Designing a nanobody against a protein adenylyltransferase

The target is a protein adenylyltransferase, or possibly one domain of it, and the binder is a 121-residue nanobody. None of these binders has been made or assayed, and every structure and binding effect is a computed prediction.

Target sequence: MKTLNKMKAQLEMLKPLLKEKFEVETIGVFGSYSRGEQTKKSDVDVLVVFSEDAHVGFFKFLELEEFLSQKIGVKVDLVTKDALKPMLKERILKEIVYA

Starting nanobody: QVQLVESGGGLVQAGGSLRLSCTASGYDIDGLVFAWYRQAPGKERELVAAIIDEDTTEYADSVKGRFTISRDNTKNTVSLQMDSLKPEDTAVYYCNADEDIFDRYGGEDFWGQGTQVTVSS

Predicted structure:
Amino acid sequence: MKTLNKMKAQLEMLKPLLKEKFEVETIGVFGSYSRGEQTKKSDVDVLVVFSEDAHVGFFKFLELEEFLSQKIGVKVDLVTKDALKPMLKERILKEIVYA
Amino acid sequence: QVQLVESGGGLVQAGGSLRLSCTASGYDIDGLVFAWYRQAPGKERELVAAIIDEDTTEYADSVKGRFTISRDNTKNTVSLQMDSLKPEDTAVYYCNADEDIFDRYGGEDFWGQGTQVTVSS
Repeated sequence: MKTLNKMKAQLEMLKPLLKEKFEVETIGVFGSYSRGEQTKKSDVDVLVVFSEDAHVGFFKFLELEEFLSQKIGVKVDLVTKDALKPMLKERILKEIVYA
Repeated sequence: QVQLVESGGGLVQAGGSLRLSCTASGYDIDGLVFAWYRQAPGKERELVAAIIDEDTTEYADSVKGRFTISRDNTKNTVSLQMDSLKPEDTAVYYCNADEDIFDRYGGEDFWGQGTQVTVSS
């Protein structure tokens, strides 16, 4: 079973490519993996913030999600910060672990 | 729970055409985002085409101009028309449906079992 520390290290290694190819400025893990409650079947929740002038459309977003899933070897549920519902945002930002 | 069933795969000669269909059941599929992915032996799975609604579609560069994704909400069906097929298009094709992130708690998407497309030279 993959751990938070291993995922964080993998994301840290990918950050230059993520910024260059996908305009990712910030990336973090939240949900069960950040709380240590994951199972072998758990998806990993990943939050991204794109660069201020980013033009990341729908298709590129899906490509990024698939790319991350393949690189870290666990299915990634990718979420943007702007897509978080206000009532969940504070809880998620409290538990998120940034790479 | 959404269940996806793909059909329409098969063997076809280069230059030929196939039409893949993906029929969803179990829920009203309005608001779901659909995509077709493919995976050739020994290669990573790749996104081929995606559709939000009838007017919002996107394609991988390798298939642009040859493939057309469409949806029919009255039949809960998403289709991929594949024209001018090449041997490089040989792969298992998967239908994927994803919930709107504003209506989603727990974040799930749904996958079909896949349908084989083989393009002979």

The site on the target takes in a helical stretch from Phe58 to Gln70, a strand from Asp77 to Thr80, the helical residues Ala83, Leu88 and Ile92, and loop residues such as Phe30, Val56 and Lys75. Numbering runs sequentially along each chain and follows no antibody scheme. Every substitution is in the binder, and each mutant is compared with the parent, the best design so far. The first parent is the starting nanobody, which has no reliably modelled position on the target.

Would you expect F102Y, in CDR3, to destabilise the binder–target complex? Yes, the complex is likely destabilised. The substitution adds a hydroxyl to an aromatic ring, but neither parent nor mutant settles convincingly on the target, so contacts cannot explain the decline. Phe102 stays.

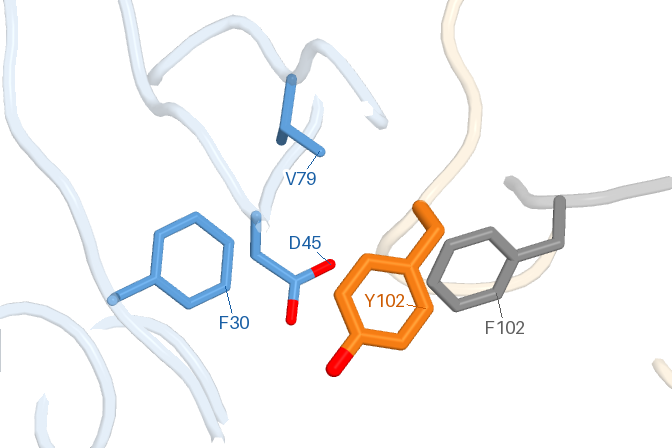
F102Y near target Phe30, Asp45 and Val79, with the old binder laid onto the new pose, the old side chain in gray, the new one in orange and target residues in blue. The close-ups each come from a single predicted structure, whose polar contacts are dashed; the text goes by what most predictions agree on, which may be fewer bonds.

Does binding go up, down or stay flat after E58N, in CDR2? It is predicted to go down. A negative charge gives way to a shorter, neutral amide, but the binder's placement remains too uncertain to suggest a cause. Glu58 stays.

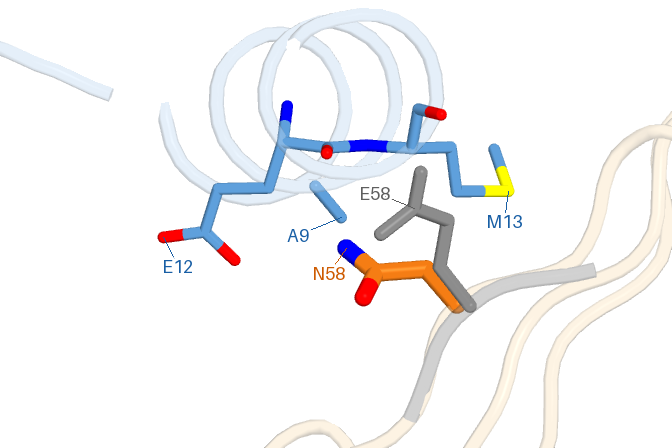
E58N near target Ala9, Glu12 and Met13, with the old binder laid onto the new pose.

If we introduce I52N in CDR2, should we expect the binder to improve? Yes, a large improvement is expected. The nanobody now takes up a credible pose, with Asn52 against the target's Phe58. An amide is no obvious improvement on isoleucine beside an aromatic ring, so the benefit may come from the way it shapes the loop. This mutant becomes the parent.

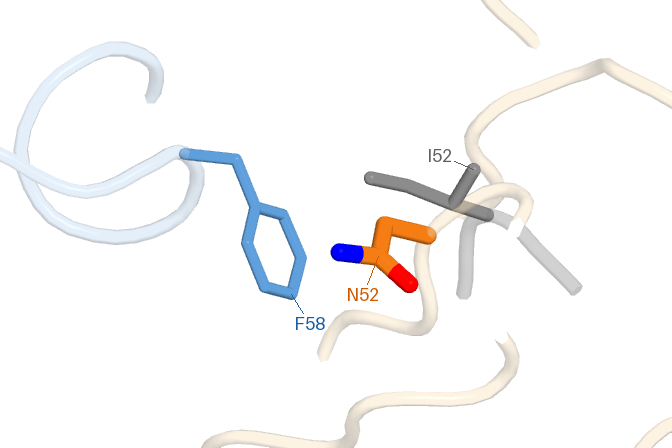
I52N beside target Phe58.

Is T57A + I101R neutral as far as binding goes? No, it is predicted to be beneficial. Position 57, in CDR2, makes no lasting contact before or after. In CDR3, Ile101 lies against the target's Phe58, Phe61 and Leu62, whereas Arg101 forms salt bridges with the target's Glu65 and Asp77, despite the like charge of target Lys75 nearby. The binder's Arg104 meanwhile loses its bridge to Glu65. The new charge pairing is a plausible cause, though this mutant alone cannot separate the substitutions. Both are carried forward.

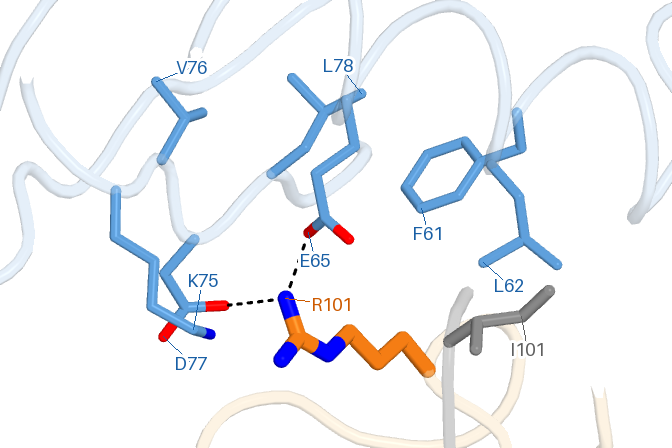
I101R among target Phe61, Leu62, Glu65, Lys75, Asp77 and neighbouring residues.

How would you characterise the impact of R104N, in CDR3, on the bound state? The bound state is predicted to be stabilised. Arginine and asparagine alike only graze the target's Ala83, but the binder's Phe102 now rests against target Thr80. Removing a long, charged side chain that no longer has a partner may help the loop seat itself. Asn104 joins the parent.

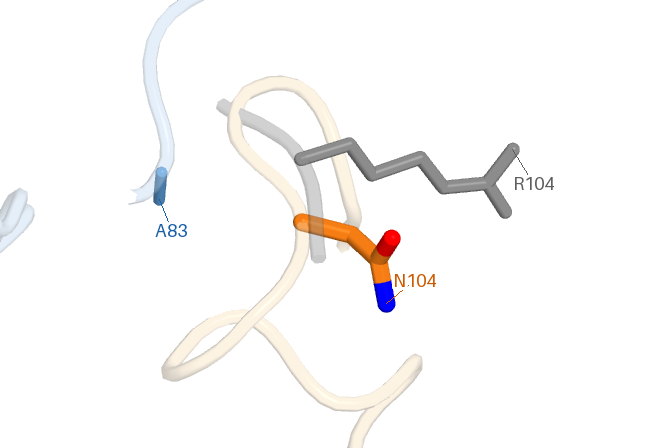
R104N beside target Ala83.

Is Y105H, in CDR3, likely to destabilise the complex? Yes, a less stable complex is predicted. Tyr105 nestles among the target's Phe30, Val79, Ala83, Leu84, Leu88 and Ile92, and its backbone hydrogen bonds to that of Ala83. His105 retains only the Phe30 contact, and the binder's Arg101 loses its bridge to target Asp77. The smaller, more polar ring probably fills this hydrophobic patch poorly. Tyr105 stays.

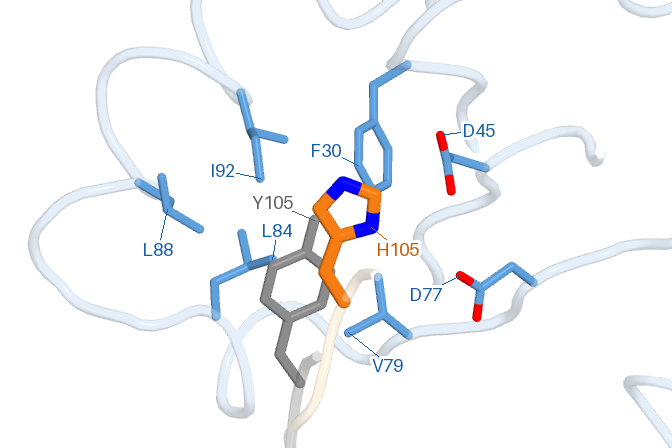
Y105H among target Phe30, Val79, Leu84, Leu88, Ile92 and neighbouring residues.

Up, down or flat: what happens to binding after N104E? Predicted binding goes down. Where Asn104 merely brushes the target's Ala83, Glu104 reaches target Lys85 and forms a salt bridge. However, the binder's Phe102 no longer lies against target Thr80. A surface salt bridge competes with water and may be worth less than a well-seated loop. Asn104 stays.

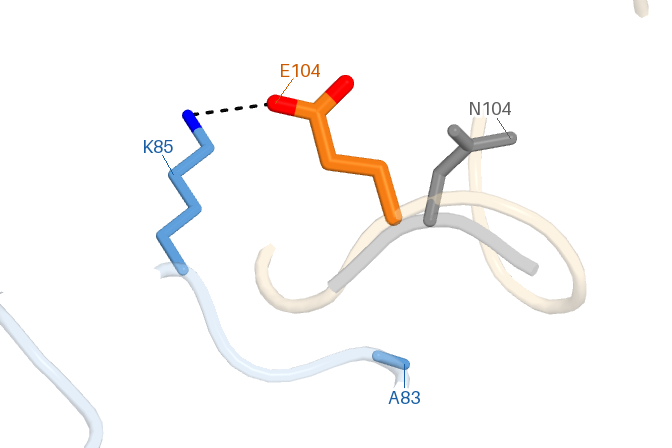
N104E with target Ala83 and Lys85.

Should we expect the binder to improve with F102Y + N104E? No, expect a decline. In the parent, Phe102 fits against the target's Val56, Gly57, Phe58, Phe61 and Thr80, and also makes a backbone hydrogen bond to Thr80. Tyr102 loses all of this and only skims target Ala83, while Glu104 finds no stable partner. The loop appears displaced, but tyrosine cannot be singled out, since N104E is unfavourable by itself. Neither substitution is kept.

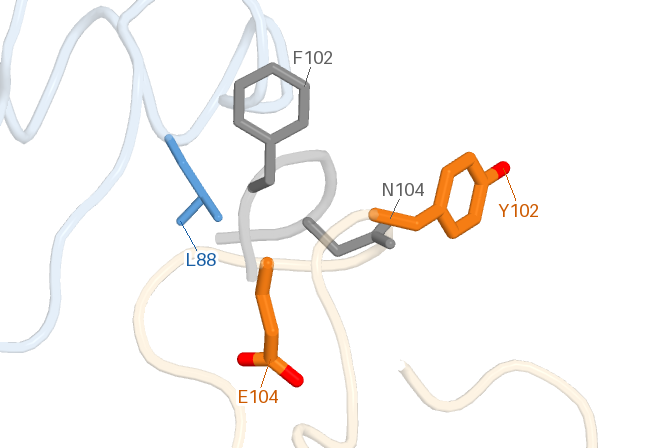
F102Y + N104E near target Leu88, with the old binder laid onto the new pose.

Is Y59D, in CDR2, a neutral change for binding? No, it is predicted to be detrimental. The binder's residue 59 has only glancing contact with the target's Phe59 in either form. Elsewhere, binder Ala60 meets that ring and binder Tyr105 gains a hydrogen bond to target Asp45, but binder Phe102 pulls away from target Gly57 and Phe58. Replacing an aromatic ring with a small acid may shift the whole binder at Phe102's expense. Tyr59 stays.

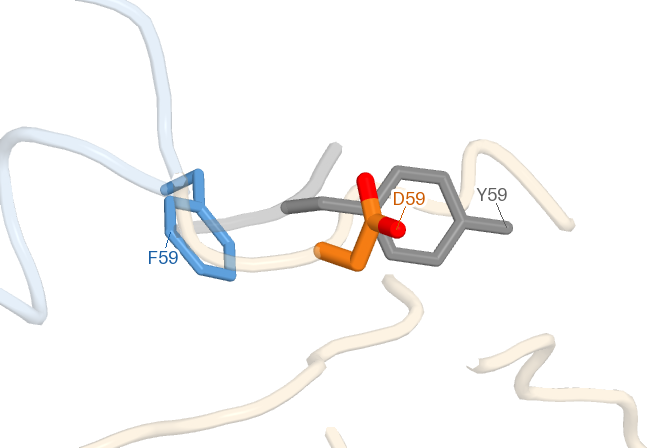
Y59D beside target Phe59.

What does F102Y + D109N, both in CDR3, do to the bound state? Its predicted stability is essentially unaltered. Here Tyr102 preserves the contacts of phenylalanine and adds a hydrogen bond to the backbone of target Val56. Asn109 gives up the salt bridge from Asp109 to target Lys75, but also escapes the like charge of target Glu65. Gains and losses may cancel, or each may be small. Tyrosine can evidently fit at 102 in this setting, but the parent is retained.

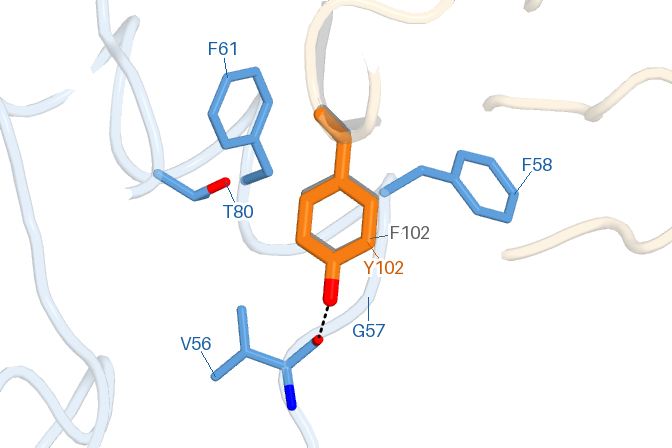
F102Y against target Val56, Gly57, Phe58, Phe61 and Thr80.

Would you expect D98F, at the base of CDR3, to destabilise the complex? Yes, it is likely destabilised. Asp98 scarcely reaches the target's Leu62, whereas Phe98 presses against it, and binder Tyr105 adds contact with target Asp45. These gains do not explain the decline. Perhaps the aspartate supports the loop's shape, or the ring is too bulky here. Asp98 stays.

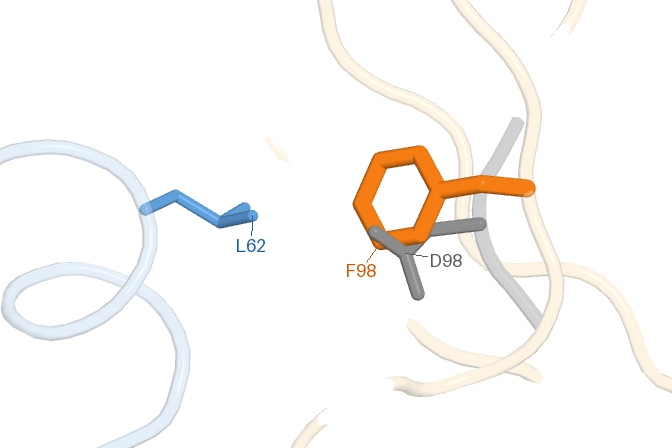
D98F beside target Leu62.

Does binding rise, fall or stay flat after R101I? It is predicted to fall. Restoring isoleucine exchanges the salt bridges with target Glu65 and Asp77 for hydrophobic contact with target Phe58 and Leu62. Binder Asp103 and Tyr105 gain contact with target Ala83 and Asp45 respectively, but Phe102 loses target Thr80 and Tyr105 loses target Leu84. Because Ala57 is still present, this mutant isolates the value of arginine, which probably anchors CDR3 to the acidic pair. Arg101 stays.

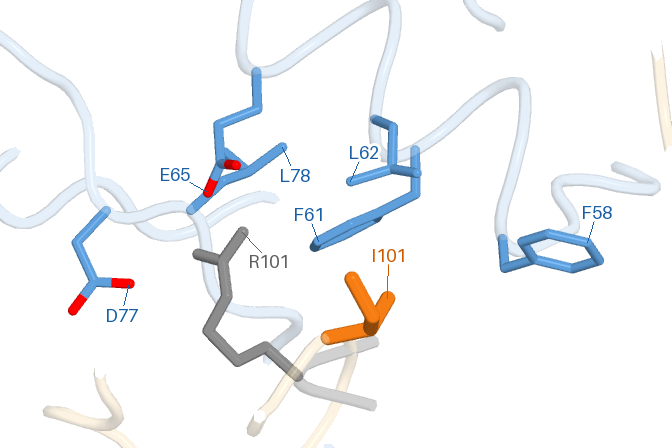
R101I among target Phe58, Phe61, Leu62, Glu65, Asp77 and Leu78.

If we introduce D98K + G107T in CDR3, should the binder improve? No, a decline is expected. Lys98 makes fuller contact with target Leu62 than aspartate does, and Thr107 brushes target Asp77 where glycine has no regular partner. Binder Tyr105, however, loses target Leu84. Either substitution could be distorting the loop, and once again more contact with Leu62 comes without an overall gain. Both are discarded.

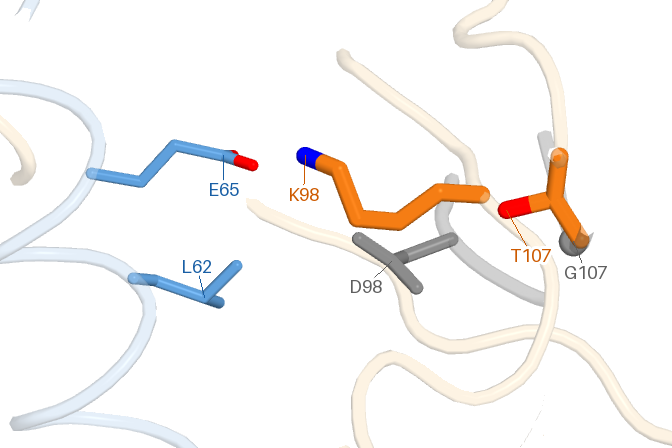
D98K + G107T with target Leu62 and Glu65.

Is E58V + D103F neutral for binding? No, it is predicted to be strongly detrimental. In CDR2, Val58 lies against the target's Phe58 and Phe59 just as Glu58 does. In CDR3, Phe103 makes no more than the marginal contact of Asp103 with target Ala83. Binder Tyr105 gains a hydrogen bond to target Asp45. These contacts do not account for so large a drop, and the blame cannot be assigned to either substitution. Both acidic residues stay.

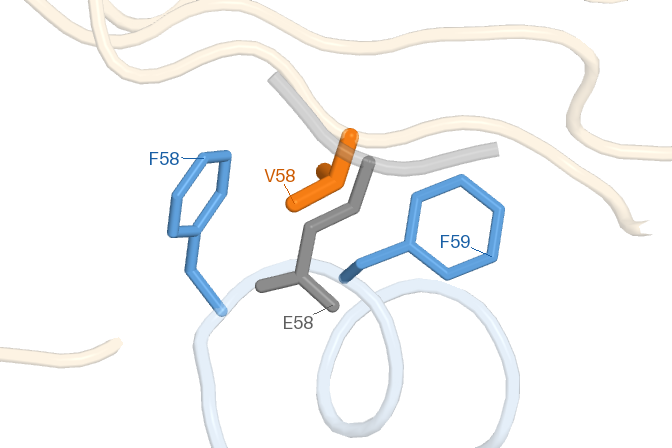
E58V beside target Phe58 and Phe59.

How would you characterise the impact of N52I on the bound state? It is predicted to be greatly destabilised. Isoleucine still touches the target's Phe58, but the binder's Val33, in CDR1, loses that ring, and its Arg101 loses the bridges to target Glu65 and Asp77. Together with the earlier gain from I52N, this suggests that asparagine helps position the binder well beyond its own contact. Asn52 stays.

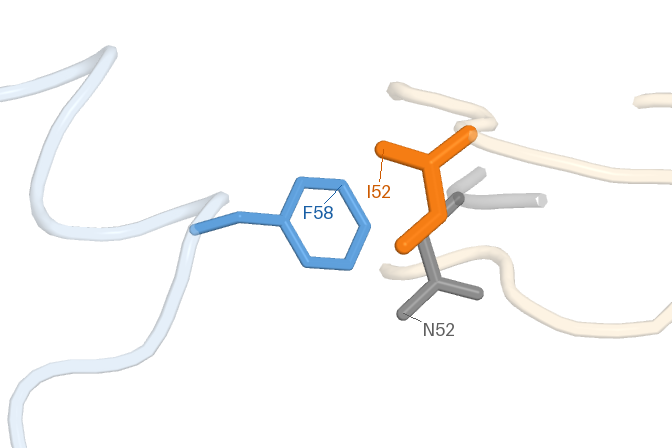
N52I beside target Phe58.

Would you expect N104V + D109E to destabilise the complex? Yes, the complex is likely destabilised. Val104 loses the faint contact of asparagine with target Ala83. Glu109, like aspartate, pairs with target Lys75 and sits near the like charge of target Glu65. The binder's Arg101 now comes close to Lys75 too, which may add repulsion, though the substitutions cannot be judged separately. Neither is kept.

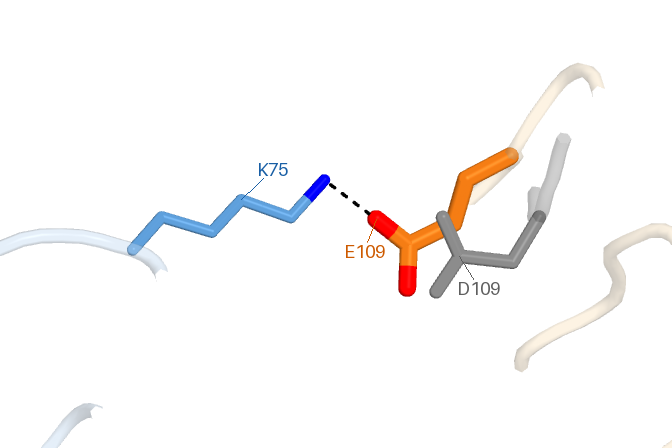
D109E beside target Lys75.

The best design overall carries I52N + T57A + I101R + R104N. It is predicted to bind far better than the starting nanobody, although its modelled interface is only moderately certain.

Final nanobody: QVQLVESGGGLVQAGGSLRLSCTASGYDIDGLVFAWYRQAPGKERELVAAINDEDTAEYADSVKGRFTISRDNTKNTVSLQMDSLKPEDTAVYYCNADEDRFDNYGGEDFWGQGTQVTVSS

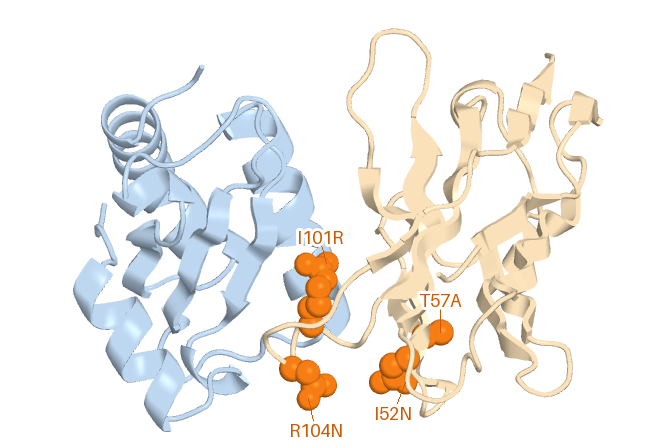
The final complex, with the target in pale blue, the binder in pale orange and side chains that differ from the start as orange spheres.

Against this target, the predictions favour a binder that covers the exposed Phe58 and Phe59. The binder's Val33, Ala50, Asn52, Thr56 and Glu58 gather at these rings, and position 52 strongly prefers asparagine to isoleucine. The framework extends the interface, with binder Leu47 against target Phe59, Leu62 and Glu63, binder Tyr37 and Arg45 at target Glu66, and binder Glu44 at target Gln70, although no mutant probes these positions.

In CDR3, the predictions favour arginine at 101 to pair with target Glu65 and Asp77, an aromatic ring at 102 between target Phe58, Phe61 and Thr80, and tyrosine at 105 in the hydrophobic patch around target Val79, Leu84 and Leu88. Neutral, polar asparagine is the best residue tried at 104. The computed results argue against a charge at 104, histidine at 105, aspartate at 59 and bulk in place of Asp98. They also discourage chasing a new salt bridge or hydrophobic contact when it loosens the hold of Arg101, Phe102 or Tyr105.